A nanobody against the protein component of ribonuclease P

The surface covered by this nanobody was a mostly helical face of the ribonuclease P protein component from a Flavobacteriales bacterium, together with some neighbouring loop residues. Arginines, lysines and histidines lay there among hydrophobic side chains and a couple of aspartates. Every structure and every effect on binding described here was inferred by computation, and none was measured.

The target sequence was: MSKHTFGKSHRLKSKKQIEWLFVEGNSFIEFPLRVVWLCTEATESSVQIAFSISKKSLPKAVHRNHVKRLLRDSYRRQNQALKSMVHEKGKQLQMMFIFLDKQLWKYHDLDNKISVTLKRLQEEL

The starting nanobody was: QVQLQESGGGLVQAGGSLRLSCAVSGITSNLYFTYWYRQAPGKQRELVAIITRKGSADYADSAKGRFTISRDNTKNTVYLQMDNLKPEDTAVYYCNAFDLDNDYWGQGTQVTVSS

Computed backbone of the complex, before any changes:
């Protein structure tokens, strides 16, 4: 059975976790995404992610929710290799994907960007 | 306050066609995007197609070239025309929309494509 699920245990929720991520983490840009990530040693491996779209980028809430849904759907479908690598290396990975553009993207194009981003993250681990 | 009801599913042979309908009722003024998803047994629900209130369409790769999403605003109905169907298209198809506070899903309609 394929593990293309996105549950609450996979979300960065804590304000303190997010602040720690920005203080200690690394970042790169794969436009339209800014990726902030932190990988640490852990006794129990995990992968947590948050998606962020600012009001400055997309002023309408419906547009922000739409983009967040597309990013989440695409990530969920493609995250297995990254999750396996993190597990095999005994690490904990925390990520935030920040959408930077001021216009909506078609799903195919966002899907391709998620693919490239996840491959790049695997190279950085 | 918003209800979505899918119809048009059924059994069809490979190469055949089906047209799914999503009837939308209730207060629709804040529904800017309508989605078709599908879920095959043992798999995650996956996005198939998207249509905006103004009729602009967007597709997942699995649907491009074979499926067409459209809408009729006089009937408050969104359609998914599925052509050249394949066994891997077998799934429950769901209509979905959201407003600022709520995520609305239909009950789903079964599509079964026999080889």
């Amino acid at each position: 059975m394929s593990k293309h699920t996105f549950g609450k245990s996979h979300r960065l929720k804590s304000k303190k976790q997010i602040e720690w991520l920005f203080v200690e983490g690394n970042s790169f840009i794969e436009f339209p995404l800014r990726v902030v990530w932190l990988c640490t040693e852990a006794t129990e491996s995990s992968v947590q992610i948050a998606f962020s779209i600012s009001k400055k980028s997309l002023p309408k809430a419906v547009h922000r929710n739409h983009v967040k849904r597309l990013l989440r759907d695409s990530y969920r479908r493609q995250n297995q290799a990254l999750k396996s690598m993190v597990h095999e290396k005994g690490k904990q990975l925390q990520m935030m994907f920040i959408f930077l553009d001021k216009q909506l993207w078609k799903y195919h194009d966002l899907d391709n960007k998620i693919s490239v981003t996840l491959k790049r993250l695997q190279e950085e681990l | 306050q918003v209800q979505l009801q899918e119809s048009g599913g059924g059994l069809v042979q490979a190469g055949g066609s089906l047209r799914l309908s999503c009837a939308v009722s209730g207060i629709t003024s804040n529904l800017y995007f309508t989605y078709w998803y599908r879920q095959a047994p043992g798999k995650q629900r996956e996005l198939v197609a998207i249509i905006t209130r103004k009729g602009s369409a967007d597709y997942a790769d699995s649907a491009k070239g074979r499926f067409t999403i459209s809408r009729d605003n006089t009937k408050n109905t969104v359609y998914l025309q599925m052509d050249n169907l394949k066994p891997e298209d077998t799934a429950v198809y769901y209509c979905n929309a959201f407003d600022l506070d709520n995520d609305y899903w239909g009950q789903g309609t079964q599509v079964t494509v026999s080889s």

Residues were numbered sequentially along each chain, without an antibody numbering scheme. In the starting model, the binder's CDR1 and CDR3 gathered around the target's Val62, His66 and Arg69, while its CDR2 and framework reached the target's Lys106, Tyr107 and His108. Each round applied mutations to the best design so far, which we will call the working design, and was judged against it.

Round 1 combined Y35R in CDR1 with F98K in CDR3, and it ranked far worse. The binder's Tyr35 had hydrogen-bonded to the target's His66 and rested against His66 and Arg69, while its Phe98 had covered both of those along with Val62 and Asn65. The variant could not be placed reliably. Two aromatic rings had become positive charges beside an arginine, so repulsion and lost packing were both plausible causes.

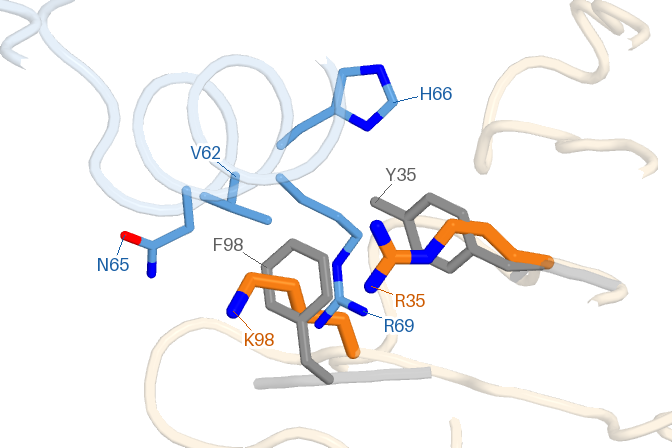
Y35R and F98K laid onto the earlier pose, with old side chains in gray, new ones in orange, and the target's Val62, Asn65, His66 and Arg69 in blue. These views use one predicted model apiece and draw its polar contacts as dashes; some don't hold up in repeat predictions, and the text doesn't count them.

Round 2 tried F98K alone and gave a large predicted loss. Again the model found no convincing arrangement. The lysine was therefore enough to do the damage, probably because it replaced a broad nonpolar contact with a charge close to the target's Arg69. The separate effect of Y35R remained unknown.

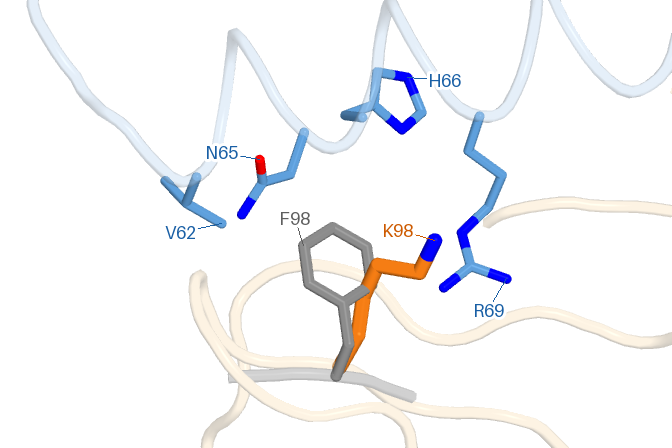
F98K laid onto the earlier pose, beside the target's Val62, Asn65, His66 and Arg69.

In round 3, D58Y in CDR2 came with F98E, and the pair ranked far worse. The binder's Asp58 had lain against the target's Lys106 and Tyr107 and hydrogen-bonded to the Tyr107 backbone. No dependable new contacts emerged. A glutamate near the target's Arg69 might look attractive, but it could hardly replace the packing of a ring, although the bulky tyrosine could equally have been responsible.

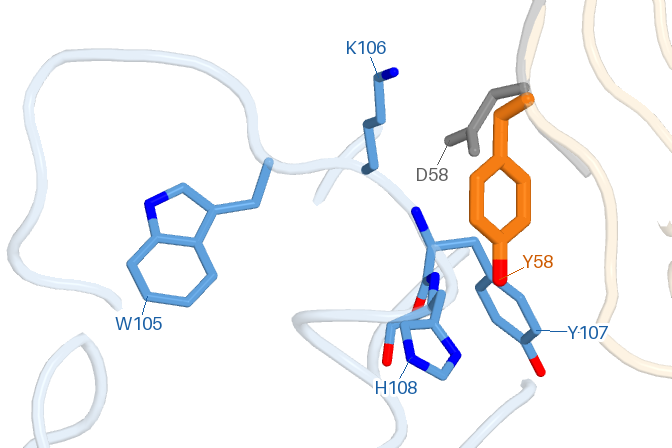
D58Y laid onto the earlier pose, near the target's Trp105, Lys106, Tyr107 and His108.

Round 4 brought D58L and D103L, with a large predicted loss. The binder's Asp103, in CDR3, had formed a salt bridge with the target's Arg69. Leucine side chains could supply neither that bridge nor a hydrogen bond at position 58, and the variant's position was uncertain. Removing two negative charges opposite a basic surface was a likely cost.

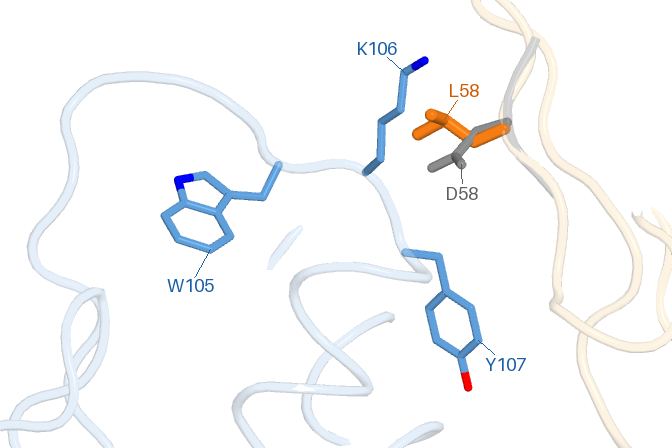
D58L laid onto the earlier pose, near the target's Trp105, Lys106 and Tyr107.

F33I and D103E, in round 5, ranked worse. The binder's Phe33, in CDR1, had touched the target's Val62, His63, His66 and Leu104. Isoleucine kept the hydrophobic character with less reach, and glutamate kept the charge on a longer arm. The modelled complex was too uncertain to show which change of shape mattered.

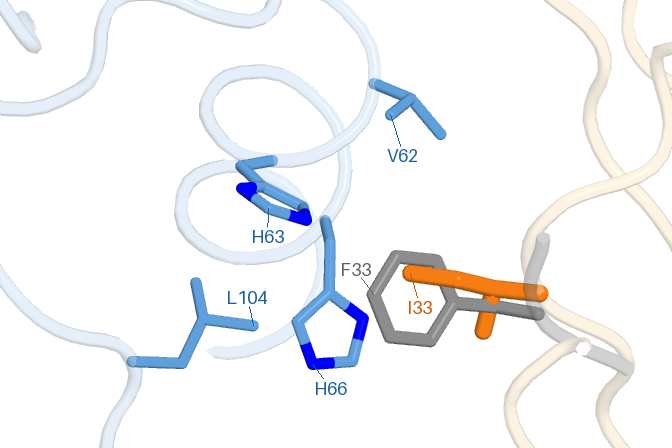
F33I with the target's Val62, His63, His66 and Leu104.

Round 6 paired Y35Q with N96Q, and the predicted loss was large. The binder's Asn96, in CDR3, had hydrogen-bonded to the target's Arg69, just as its Tyr35 had to His66. Glutamine could in principle make either bond, but no trustworthy pose appeared. Being polar was perhaps insufficient without the original lengths and the tyrosine ring.

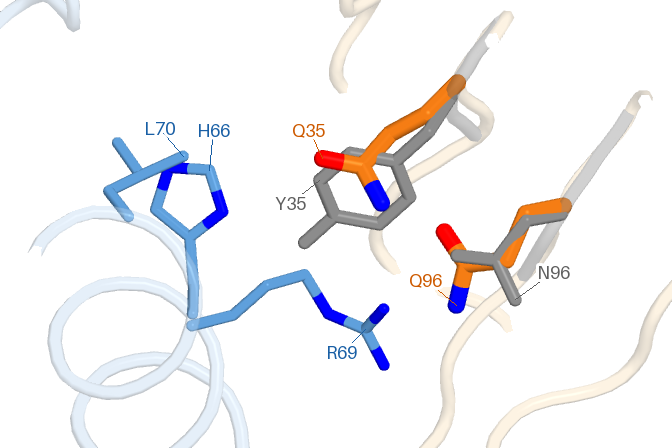
Y35Q and N96Q laid onto the earlier pose, with the target's His66, Arg69 and Leu70.

Round 7 made Y32F and D58E and ranked far worse. The binder's Tyr32, in CDR1, had leaned on the target's Val62, and its Asp58 had reached the backbone of the target's Tyr107. One mutation removed only a hydroxyl and the other added only a methylene, yet the binder no longer settled clearly on the target. The contacts did not explain so large an effect.

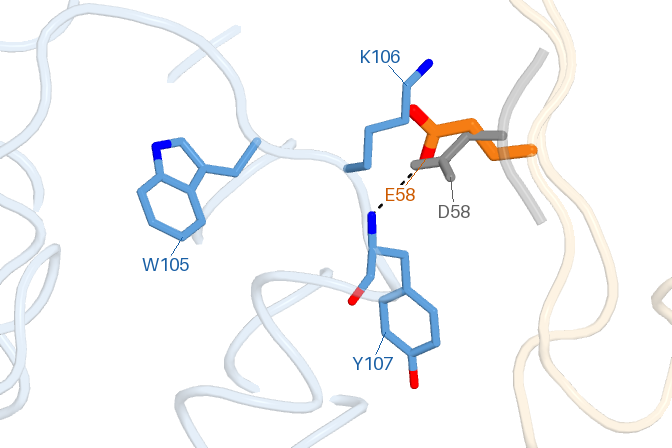
D58E with the target's Trp105, Lys106 and Tyr107.

Round 8 introduced L31D in CDR1 and L100A in CDR3, for a large predicted gain. The binder's Leu31 had made no lasting contact, whereas Asp31 formed a salt bridge with the target's Lys60 and lay against Val62. The binder's Leu100 had touched the target's Ala61, whereas Ala100 hydrogen-bonded through its backbone to Asn65. An idle position had acquired a complementary charge, and the smaller side chain may have let CDR3 approach the helix differently. Their shares of the gain could not be separated, and both entered the working design.

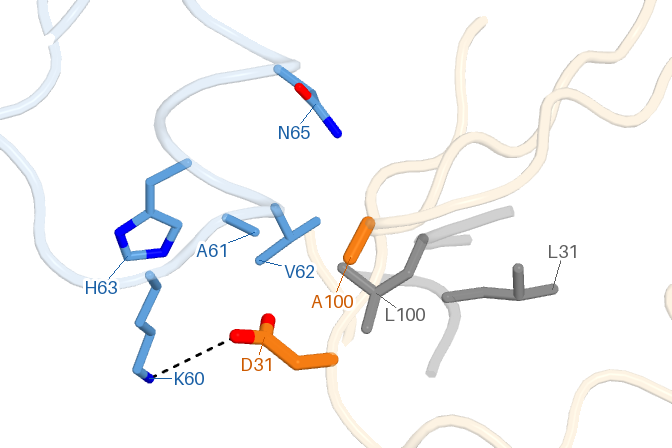
L31D and L100A with the target's Lys60, Ala61, Val62, His63 and Asn65.

Round 9 applied F33I by itself, and the ranking was essentially unchanged. The binder's Ile33 kept contact with the target's Val62 and His66 but gave up His63 and Leu104. Elsewhere, the binder's Asp99 gained a backbone hydrogen bond to the target's Asn65, its Tyr37 lost a hydrogen bond to Asp73, and its Asp61 was no longer close to the like charge of Asp111. These shifts may have cancelled out. The result cast suspicion on D103E in round 5, though the background had since changed. Phe33 stayed.

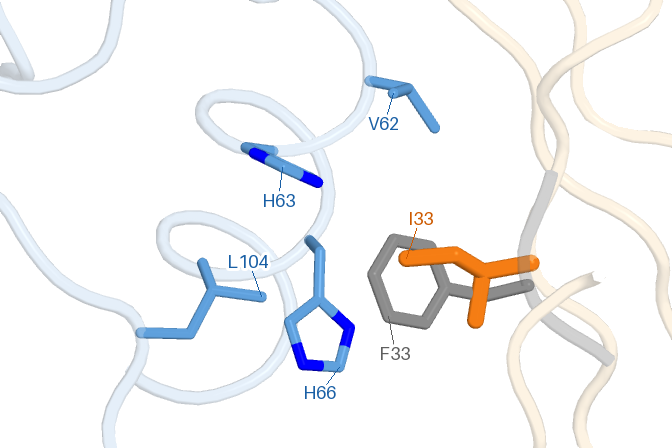
F33I beside the target's Val62, His63, His66 and Leu104.

With D31W, round 10 ranked worse. The tryptophan found no stable partner, so position 31 lost its bridge to the target's Lys60 and its contact with Val62. The binder's Tyr32 now touched that valine, but its Ala100 lost the backbone bond to the target's Asn65. This suggested that a small acid served the site better than a large ring.

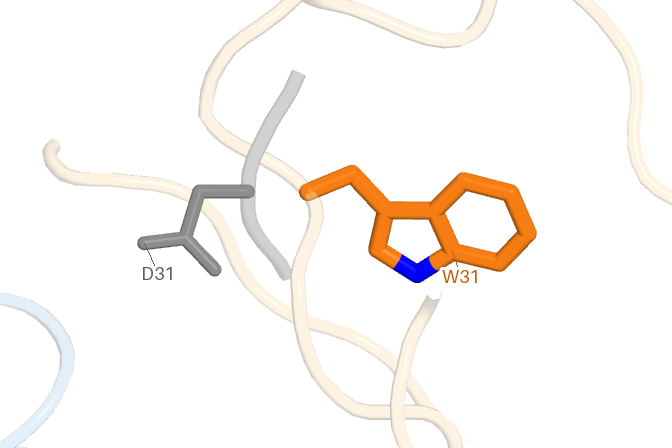
D31W with the old binder laid onto the new pose, and no target residue near enough to be drawn.

Y35T and D103L followed in round 11 and produced a large predicted loss. Both original binder residues had engaged the target's Arg69, one by packing and one by charge, and the variant had no well-defined placement. Threonine was probably too short to stand in for tyrosine, and leucine could not form the salt bridge. Either might have sufficed.

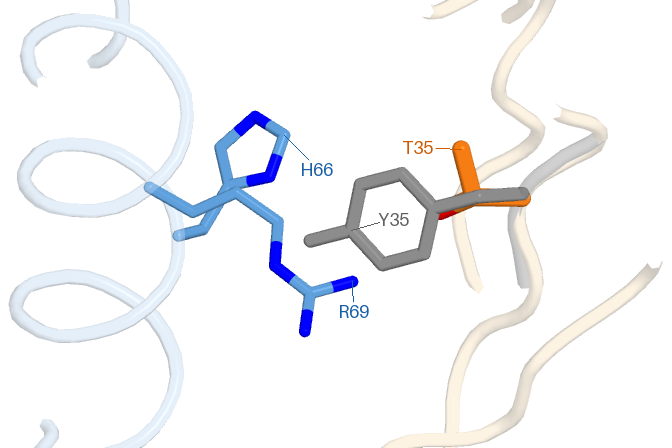
Y35T laid onto the earlier pose, with the target's His66 and Arg69.

Round 12 tried F33Y, which ranked better. Like the phenylalanine, the binder's Tyr33 sat against the target's Val62, His63 and His66. It no longer touched Leu104, but it added a hydrogen bond to His63. A histidine ring offers a flat surface as well as nitrogens for hydrogen bonding, and tyrosine could use both, which was the likely source of the predicted gain. Tyr33 joined the working design.

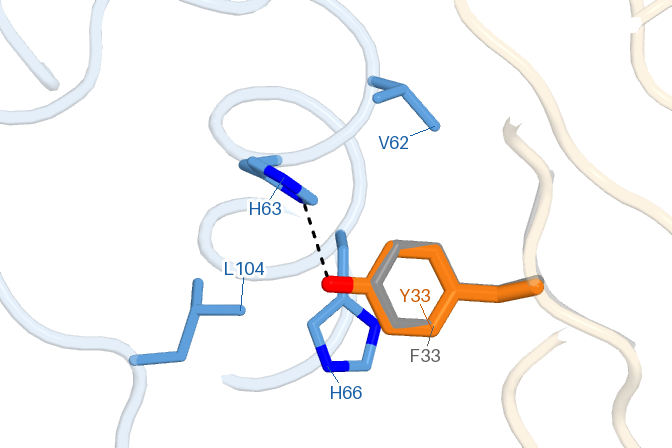
F33Y with the target's Val62, His63, His66 and Leu104.

In round 13, D31K and D103Y ranked far worse. The two binder aspartates had formed salt bridges with the target's Lys60 and Arg69, respectively. Without them, the model could not settle on a complex. Losing both bridges, while setting one lysine opposite another, presumably spoiled the charge match.

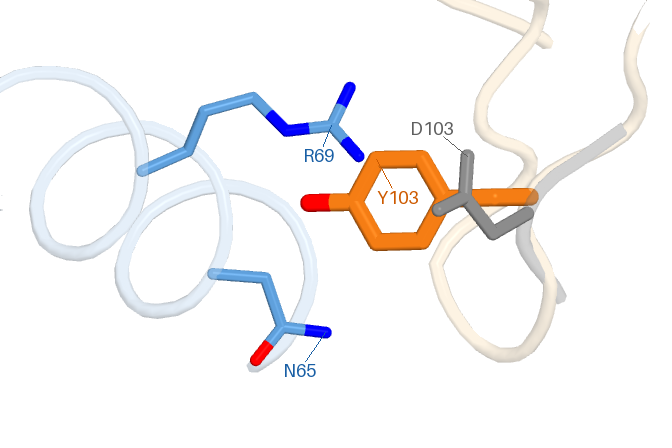
D103Y laid onto the earlier pose, near the target's Asn65 and Arg69.

Round 14 made two CDR3 mutations, F98L and N102G, and gave a predicted gain. By this stage the binder's Phe98 rested only on the target's Asn65 and Arg69, and Leu98 did the same. Position 102 had no persistent contact before or after, and the binder's Ala100 lost its contact with the target's Ala61. The contacts therefore left the gain unexplained. Leucine may have fitted more easily, or glycine may have relaxed the loop. Both were carried forward.

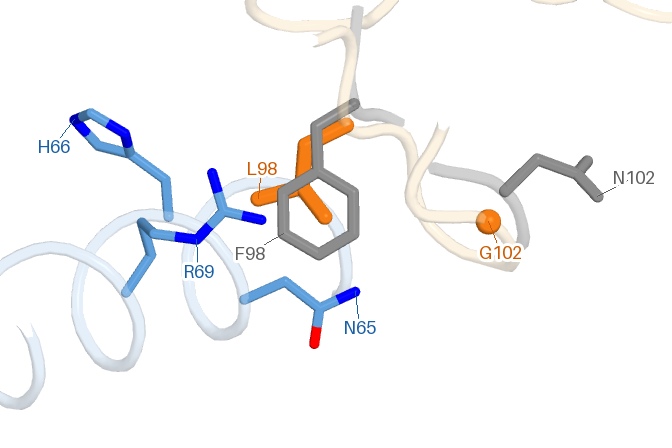
F98L and N102G with the target's Asn65, His66 and Arg69.

D31K and L98K, in round 15, led to a large predicted loss. One lysine replaced the acid paired with the target's Lys60, and the other replaced the leucine lying against Asn65 and Arg69. No credible pose was available to inspect, but the result agreed with round 2 and with the idea that this basic patch repelled added positive charge.

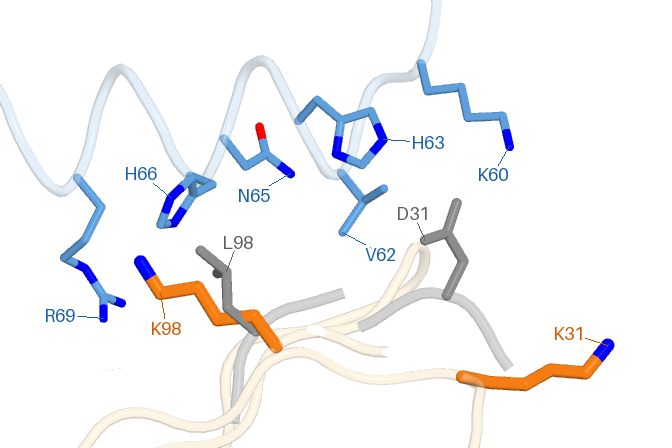
D31K and L98K laid onto the earlier pose, with the target's Lys60, Val62, His63, Asn65, His66 and Arg69.

Round 16 combined L98F with A100V and ranked worse. The restored phenylalanine added a contact with the target's Val62, but the binder's Val100 held on to nothing consistently. The backbone bonds from binder positions 99 and 100 to the target's Asn65 both disappeared, as did a hydrogen bond from the binder's Tyr37 to Arg69. The branched valine may have displaced the loop, though the larger ring could also have contributed.

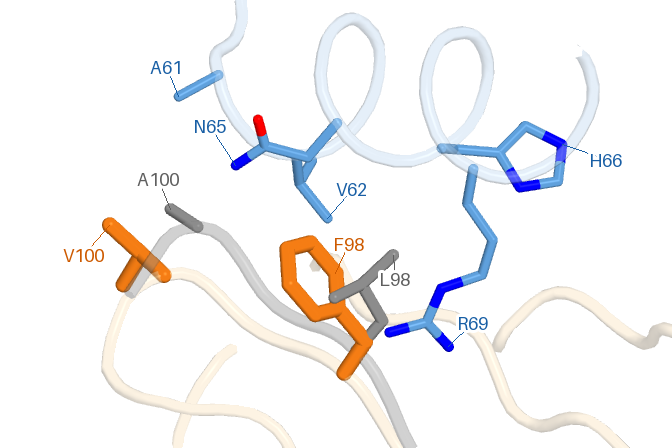
L98F and A100V with the target's Ala61, Val62, Asn65, His66 and Arg69.

For D31Y and Y33F, round 17 returned a predicted loss. The binder's Tyr31 still touched the target's Val62 but had no salt bridge to Lys60. Its Phe33 regained the target's Leu104 and lost the hydrogen bond to His63, while its Leu98 slipped off Arg69. Aromatic packing apparently did not make up for the specific polar contacts that were given up.

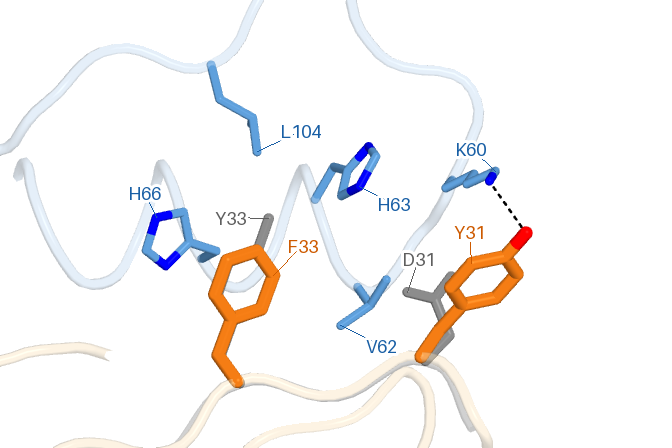
D31Y and Y33F with the target's Lys60, Val62, His63, His66 and Leu104.

Round 18 placed D99Y in CDR3, and it ranked worse. The binder's Asp99 had made a backbone hydrogen bond to the target's Asn65, whereas Tyr99 merely grazed Val62. Next door, the binder's Leu98 moved from the target's Arg69 to His66. Changing a side chain had thus cost a backbone bond, probably by altering how the loop lay.

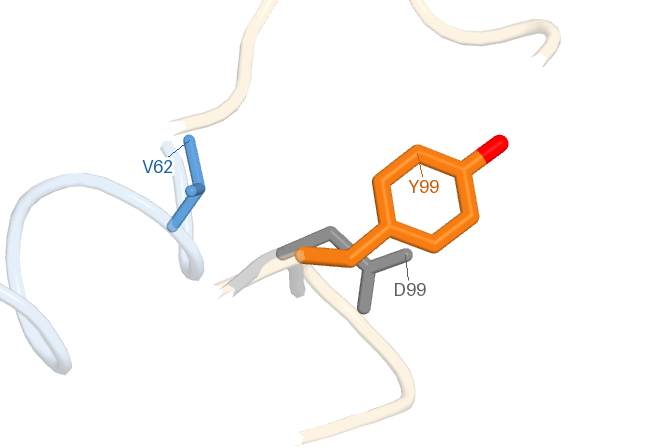
D99Y with the target's Val62.

Round 19 tested Y35F, and the result was a predicted loss. The binder's ring still lay against the target's His66 and Arg69, but the hydrogen bond to His66 was gone, and the binder's Ile50 lost contact with the target's Leu70. Because only a hydroxyl had been removed, the comparison pointed to that group as a useful part of the interface.

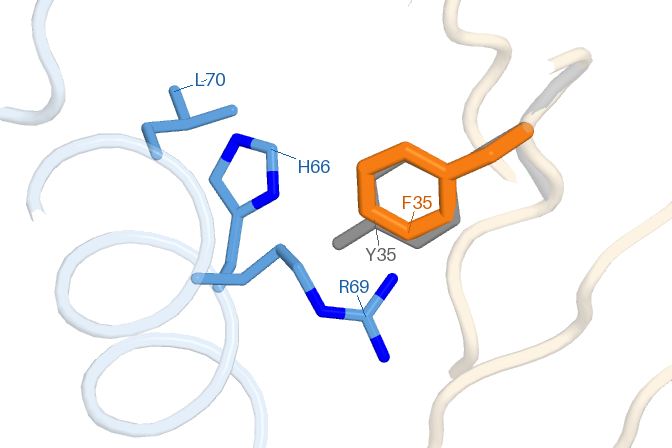
Y35F with the target's His66, Arg69 and Leu70.

The best design overall was the one from round 14, carrying L31D, F33Y, F98L, L100A and N102G. It ranked far better than the start, and its interface was predicted with confidence.

Its sequence was: QVQLQESGGGLVQAGGSLRLSCAVSGITSNDYYTYWYRQAPGKQRELVAIITRKGSADYADSAKGRFTISRDNTKNTVYLQMDNLKPEDTAVYYCNALDADGDYWGQGTQVTVSS

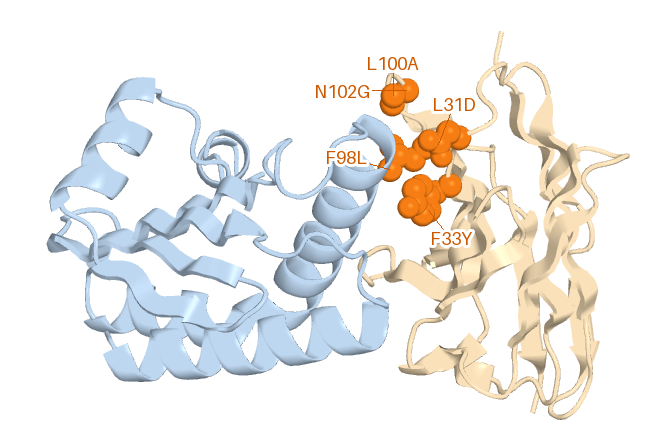
The whole final complex, with the target in pale blue, the binder in pale orange, and side chains that differ from the start as orange spheres.

So what did this target want from a binder? The predictions favored acids facing its basic residues, with the binder's Asp31 at the target's Lys60 and its Asp103 at Arg69. They favored tyrosines at binder positions 33 and 35, where each ring packed against the helix and each hydroxyl could reach a target histidine. In CDR3, they favored a nonpolar side chain at 98, followed by Asp99 and a small Ala100, whose backbones met the target's Asn65. Leu98, Ala100 and Gly102 each arrived with another mutation, so their individual benefits stayed unresolved.

Around that centre, the binder's Tyr37 and Asn96 hydrogen-bonded to the target's Arg69, its Ile50 covered His66 and Leu70, and its Asp58 held the backbone of Tyr107. Every replacement at 58 or 96 ranked far worse, though always in a pair. The predictions argued against adding positive charge along the basic helix, most clearly at binder position 98, against bulky rings at 31 and 99, and against giving up a well-placed salt bridge or hydrogen bond for more hydrophobic surface.